# Mutating a helical minibinder against a response regulator domain

The target was a response regulatory domain-containing protein from Bacteroidota, possibly just one domain of the full protein.

Target sequence: MSIVQIIRVALIDDHDLLRGELCKCLESFGFQTIFEAENGKVALAKMEKCDTMPDVCILDVNMPVMNGIETAKFIKEKYPMIKILGFSINDDESDVLRMLQSGIDGYILKGADPDELKAALHVLYNGGRYFSPGVKEMAEQYFRDVH

Starting binder, 64 residues: SIEEQIEENKRKQAEQYRILRVLKKALRESDDPEEREELRAEIKKAEELIDLYLARILALKAQQ

Modelled complex:
Amino acid sequence: MSIVQIIRVALIDDHDLLRGELCKCLESFGFQTIFEAENGKVALAKMEKCDTMPDVCILDVNMPVMNGIETAKFIKEKYPMIKILGFSINDDESDVLRMLQSGIDGYILKGADPDELKAALHVLYNGGRYFSPGVKEMAEQYFRDVH
Amino acid sequence: SIEEQIEENKRKQAEQYRILRVLKKALRESDDPEEREELRAEIKKAEELIDLYLARILALKAQQ
């Protein structure tokens, strides 16, 4: 008997309208949103109180950049089982590299087709990595260089 | 149609990405503090519009 697993997600994005529409979109894809947060500090506080942890955190890098990077590092250190999907306007190499160094498992551009989000969450849940075409070559080079 | 509205918002978002790239290049090349502050404000506006158009695209797709 196959059991359909519901992928549990958290949304961390400081844009209130977008965060709300993302939640609706993710639920229409069959994902469960465990919590939403407007910044890394709120997200970490909510994670301390969660009975059920998210499988994947969708993390907006376009918050105060240091908060997004520090948030990713903290999550990976304290909750290493949780996958992190960067979801960002930025495709600048330095910003992408800083996020990769923080330990994210995937990076999707906000300019990419939103349907990539569904595919990326499934890939990350299953232990893979996912990168939008606009950042994929940079990410592949990073992993060759450090691994 | 919903599809036409989705495509219109995608075009608007792509335009803001083009503007954002131009603004970021200008910021990297500017030494004038007043100009830099104006460019940062324009960059913020473009980023807010990119997020807004994405939110609209998501809302429209949910109606399909």

The target's site combined helical residues, including L17, L18, E21, L22, C25 and P114, with the strand residue F87 and loops carrying H15, I89 to D92, and K110 to D113. The binder met it with two helices. Every structure and every effect on binding below was computed, and none was measured. Each design was made from the running best and compared with it.

## 1. Positions 48 and 59

With E to N at position 48 and A to K at position 59, the interface was predicted to bind about the same. Both sat in binder helix 2. N48, like the glutamate, only grazed target H15, while the longer K59 reached far enough to pack on target E21, without apparent benefit. The starting binder remained the running best.

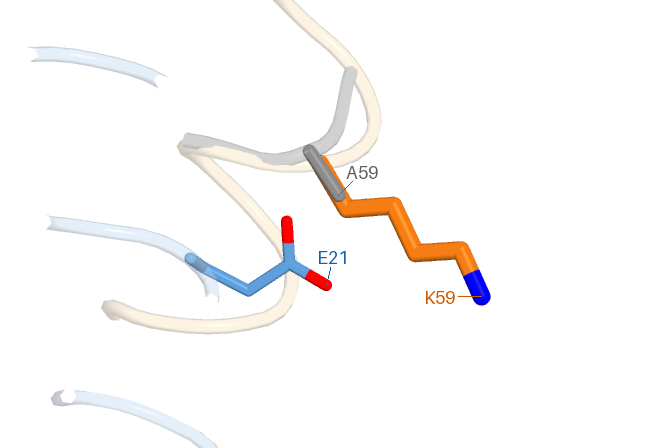
A to K at position 59 beside target E21, with the old side chain gray, the new one orange and target residues blue, as in every close-up. Dashes in these pictures mark polar contacts in a single prediction; some don't hold up in repeat predictions, and the text doesn't count them.

## 2. Positions 52 and 58

The computed outcome of L to Y at position 52 and L to F at position 58 was an improvement. In helix 2, Y52 packed on target L17, which the leucine had hardly reached. F58 kept the leucine's contacts with target E21, L22, C25 and P114 and added L18, F87 and L117. The ring plausibly filled this largely hydrophobic pocket more completely, although either mutation could have contributed. Both were carried forward.

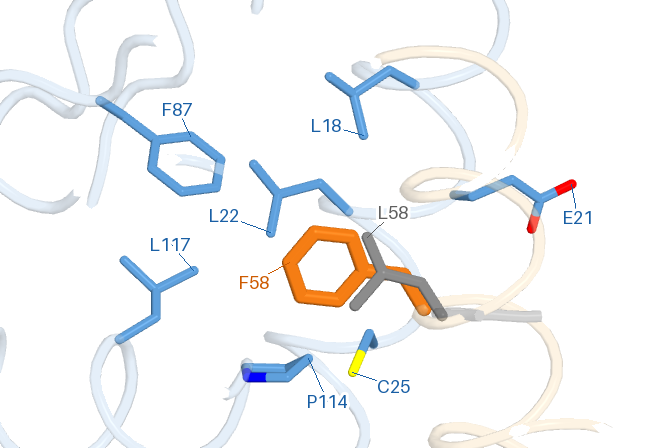
L to F at position 58 among target L18, E21, L22, C25, F87, P114 and L117.

## 3. Positions 50 and 54

The variant with I to V at position 50 and L to I at position 54 was predicted to be a far weaker binder than the running best. V50 still packed on target I89, but I54 lost the leucine's contact with target F87. In helix 1, binder Q13 and Y17 also lost their hydrogen bonds to the backbone of target K110 and G111. Isoleucine branches closer to the backbone than leucine, which may have unsettled the fit.

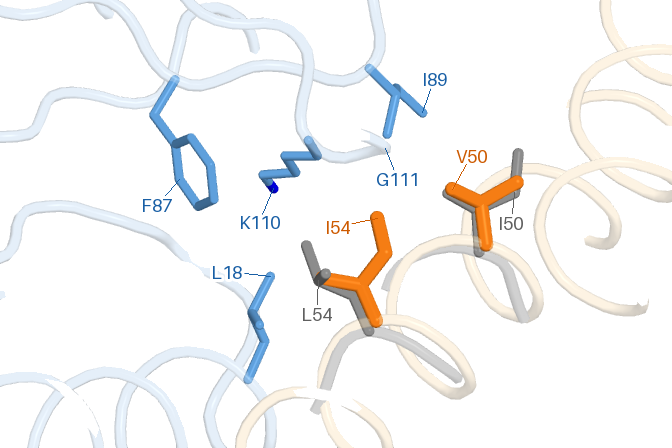
L to I at position 54 and I to V at position 50, with target L18, F87, I89, K110 and G111.

## 4. Positions 47 and 61

Introducing E to V at position 47 and K to Y at position 61 left predicted binding about the same. V47 packed on target I89, as the glutamate had. Near the end of helix 2, Y61 gave up a salt bridge to target D115 but packed on F29 and hydrogen-bonded to D113, perhaps an even exchange. Neither mutation was kept.

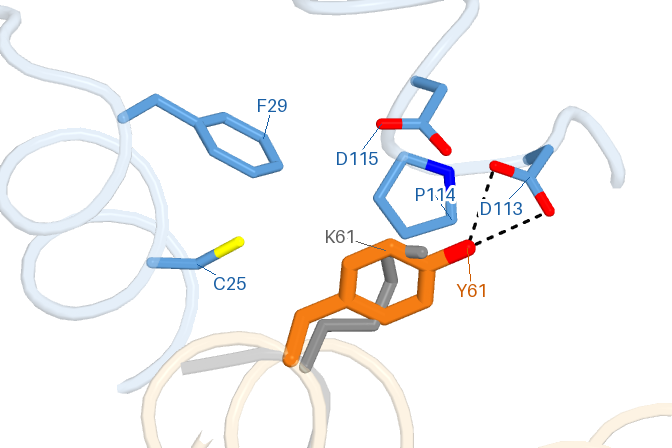
K to Y at position 61, with target C25, F29, D113, P114 and D115.

## 5. Positions 48 and 57

E to N at position 48 and I to R at position 57 were expected to leave the binder less able to bind. N48 lost a hydrogen bond to target H15 that E48 had formed in design 2. R57 traded packing on target P114 for a hydrogen bond to the G111 backbone. Since N48 had been tolerated in design 1, albeit in a different background, the likelier cause was a charged group displacing nonpolar packing at 57.

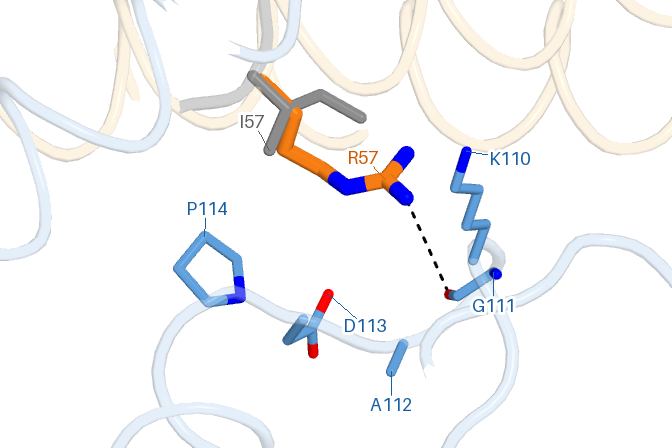
I to R at position 57 beside the target stretch from K110 to P114.

## 6. Positions 54 and 62

Against the running best, L to I at position 54 with A to G at position 62 lost heavily on predicted binding. G62 gave up packing on target C25, and glycine also tends to destabilize helices. I54 again missed target F87, and binder Q13 and Y17 again lost their hydrogen bonds to the target backbone. The same pattern with a different partner mutation pointed toward the isoleucine.

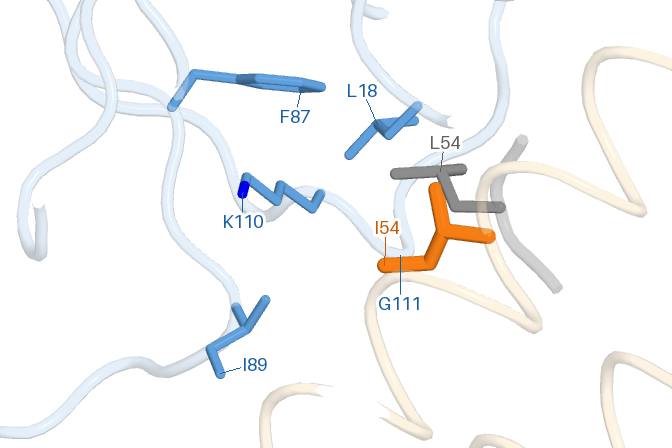
L to I at position 54, with target L18, F87, I89, K110 and G111.

## 7. Positions 24 and 55

For K to D at position 24 and A to L at position 55, the modelled interface bound worse. In helix 1, binder K24 had formed a salt bridge with target D92; aspartate, sharing that residue's charge, made no lasting contact. L55 touched the same target residues as alanine: L17, L18 and E21. Lost charge pairing or extra bulk could each have been responsible.

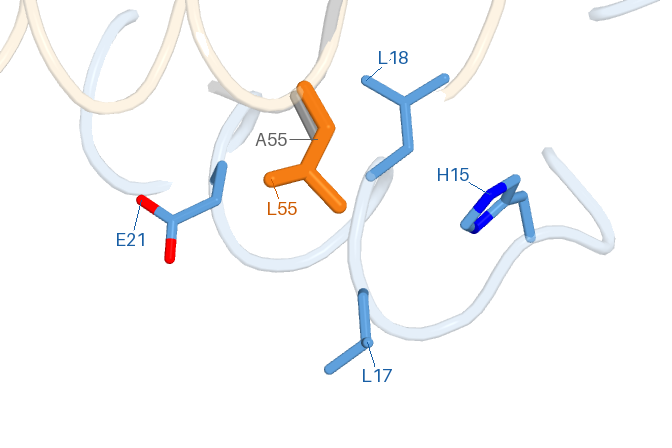
A to L at position 55, with target H15, L17, L18 and E21.

## 8. Positions 51 and 58

The predicted outcome of D to Q at position 51 and F to W at position 58 was a loss. Q51 replaced a salt bridge to target K110 with a hydrogen bond and shifted its packing from L18 to I89. W58 reached target L26 and F29 but left L18 and F87. Both larger side chains may have fitted their places less well.

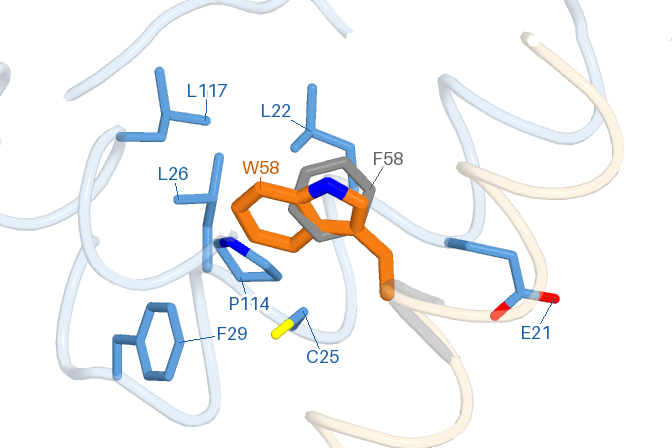
F to W at position 58, with target E21, L22, C25, L26, F29, P114 and L117.

## 9. Positions 47 and 58

The variant with E to Y at position 47 and F to Q at position 58 was computed to be much weaker than the running best. It could not be placed reliably on the target, so its contacts were unknown. A polar amide would be expected to suit the hydrophobic pocket around F58 poorly, though a bulky tyrosine beside target I89 might also have mattered.

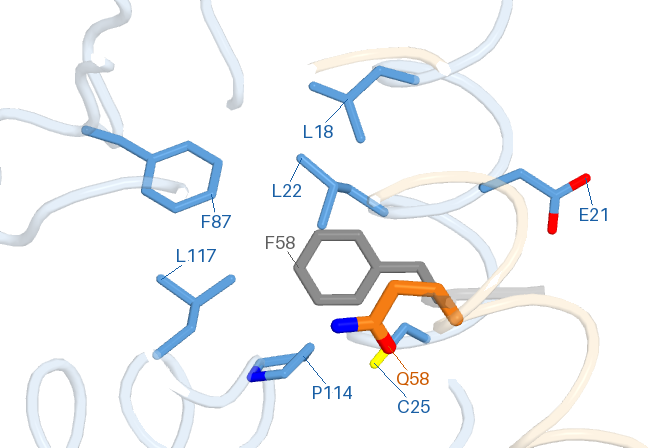
F to Q at position 58, with target L18, E21, L22, C25, F87, P114 and L117.

## 10. Positions 20 and 48

When L to H at position 20 and E to Q at position 48 were introduced, predicted binding stayed about the same. In helix 1, H20 packed on target I89, which the leucine had only brushed, while Q48 lost the hydrogen bond to target H15. The changes were either minor or offsetting, and neither was retained.

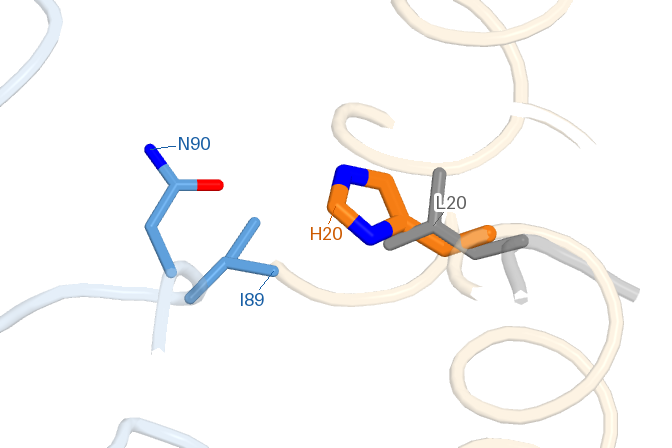
L to H at position 20 near target I89 and N90.

## 11. Positions 20 and 48 again

L to W at position 20 with E to Q at position 48 was expected to leave the binder just as able to bind. W20 packed on target I89 and N90, and this time Q48 held the hydrogen bond to H15. Binder R21 gained a salt bridge to target D91, while binder K24 lost its bridge to D92. Position 20 seemed to accept larger side chains without rewarding them.

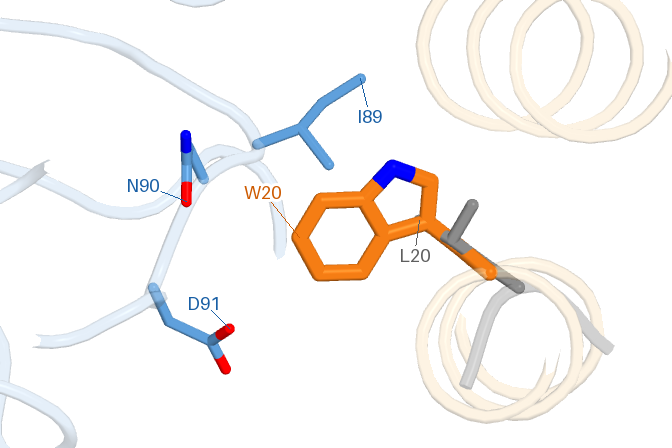
L to W at position 20 near target I89, N90 and D91.

## 12. Positions 57 and 58

Against the running best, I to L at position 57 with F to V at position 58 likely tied on modelled binding. L57 preserved packing on target P114, but V58 lost target L18, L22, F87 and L117. Binder L54 gained contact with P114, yet the contacts did not really explain the tie. Evidently a smaller hydrophobic residue could serve at 58 in this setting.

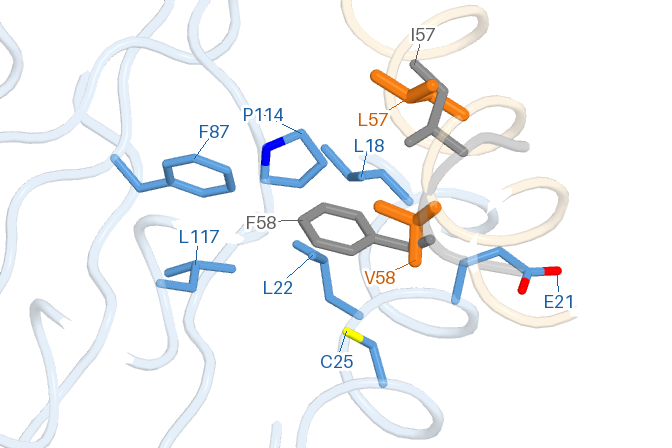
F to V at position 58 and I to L at position 57, with target residues including L18, L22, F87 and P114.

## 13. Positions 47 and 51

With E to W at position 47 and D to W at position 51, the interface was predicted to bind far worse. W47 still packed on target I89, and W51 lay against H15, L18 and I89, but the salt bridge to target K110 had no polar replacement. Binder Q13 and Y17 lost their hydrogen bonds to the target backbone too, suggesting that the large rings disturbed the seating of both helices.

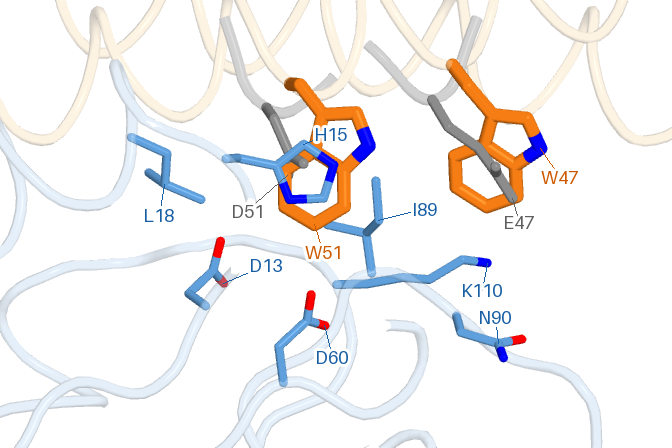
D to W at position 51 and E to W at position 47, with target residues including D13, H15, L18, I89 and K110.

## 14. Positions 17 and 51

The computed outcome of Y to F at position 17 and D to N at position 51 was an improvement. Binder F17 lost the hydrogen bond to target G111, but still packed on I89 and G111 and added K110. D51 had paired with target K110 while lying close to the like-charged target D13. Neutral N51 hydrogen-bonded to K110 and, unlike Q51 in design 8, stayed on L18. Relieving repulsion without adding length may have helped, though neither mutation was tested alone. Both joined the running best.

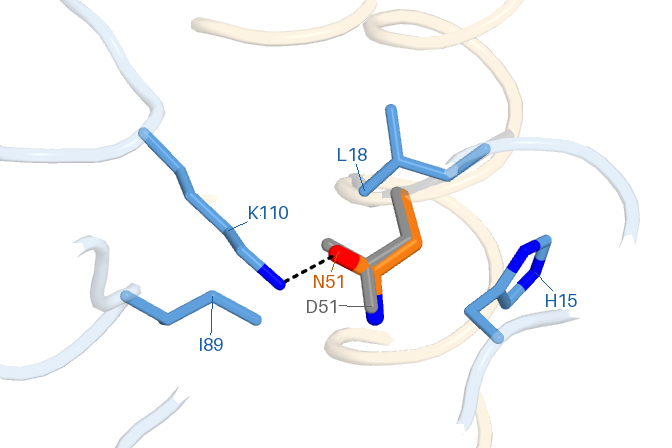
D to N at position 51, with target H15, L18, I89 and K110.

## 15. Positions 54 and 58

The variant with L to A at position 54 and F to V at position 58 was predicted to be far weaker than the running best. A54 touched only target L18, losing F87 and K110, while V58 lost L18, F87 and L117. Valine had been tolerated in design 12, where L54 remained, so the damage probably came from shortening 54 or from both positions abandoning F87 together.

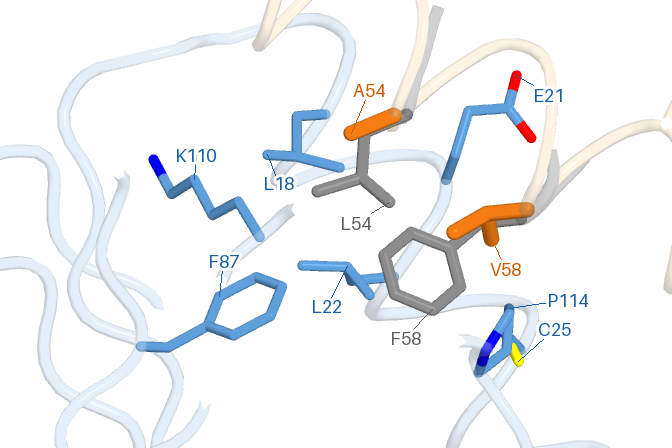
F to V at position 58 and L to A at position 54, with target residues including L18, F87, K110 and P114.

## 16. Positions 21 and 55

Introducing R to L at position 21 and A to Q at position 55 left predicted binding about the same. Binder L21 lost the arginine's salt bridge to target D91, while Q55 kept alanine's contacts with target L17, L18 and E21. That bridge thus appeared dispensable, and position 55 could hold a larger residue. Neither mutation was kept.

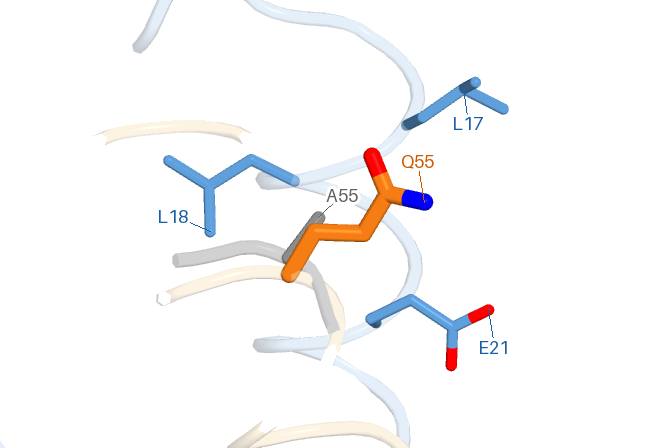
A to Q at position 55, with target L17, L18 and E21.

## What this target wants from a binder

Design 14 was the overall best, with a confidently predicted interface. It differed from the start by F17, N51, Y52 and F58.

Final sequence: SIEEQIEENKRKQAEQFRILRVLKKALRESDDPEEREELRAEIKKAEELINYYLARIFALKAQQ

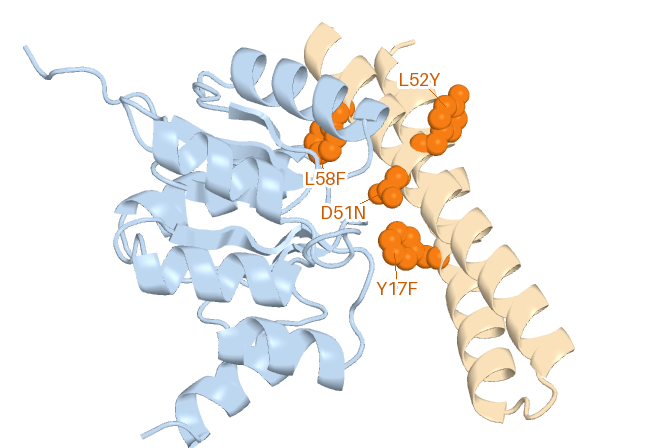
The final complex, with the target pale blue, the binder pale orange and side chains that differ from the start as orange spheres.

The predictions favored a hydrophobic core on binder helix 2. Leucine at 54, against target L18, F87 and K110, had the strongest support, since every design replacing it fared far worse. At 58 they favored phenylalanine in the pocket lined by target L18, L22, F87 and L117, although valine tied when accompanied by L57 and L54. Isoleucine or leucine suited position 57, over target P114.

Around that core, the predictions favored a short, neutral, polar residue at 51 that could reach target K110 without repelling target D13. They also favored retaining binder F17 against target I89 and G111, Y52 against target L17, and K24 opposite target D92. Positions 20, 21, 48, 59 and 61 appeared more forgiving.

The changes to avoid, by the same predictions, were isoleucine or alanine at 54, glutamine or tryptophan at 51 or 58, large aromatics at 47, arginine at 57 and aspartate at 24. Because mutations always came in pairs, each preference remained an inference.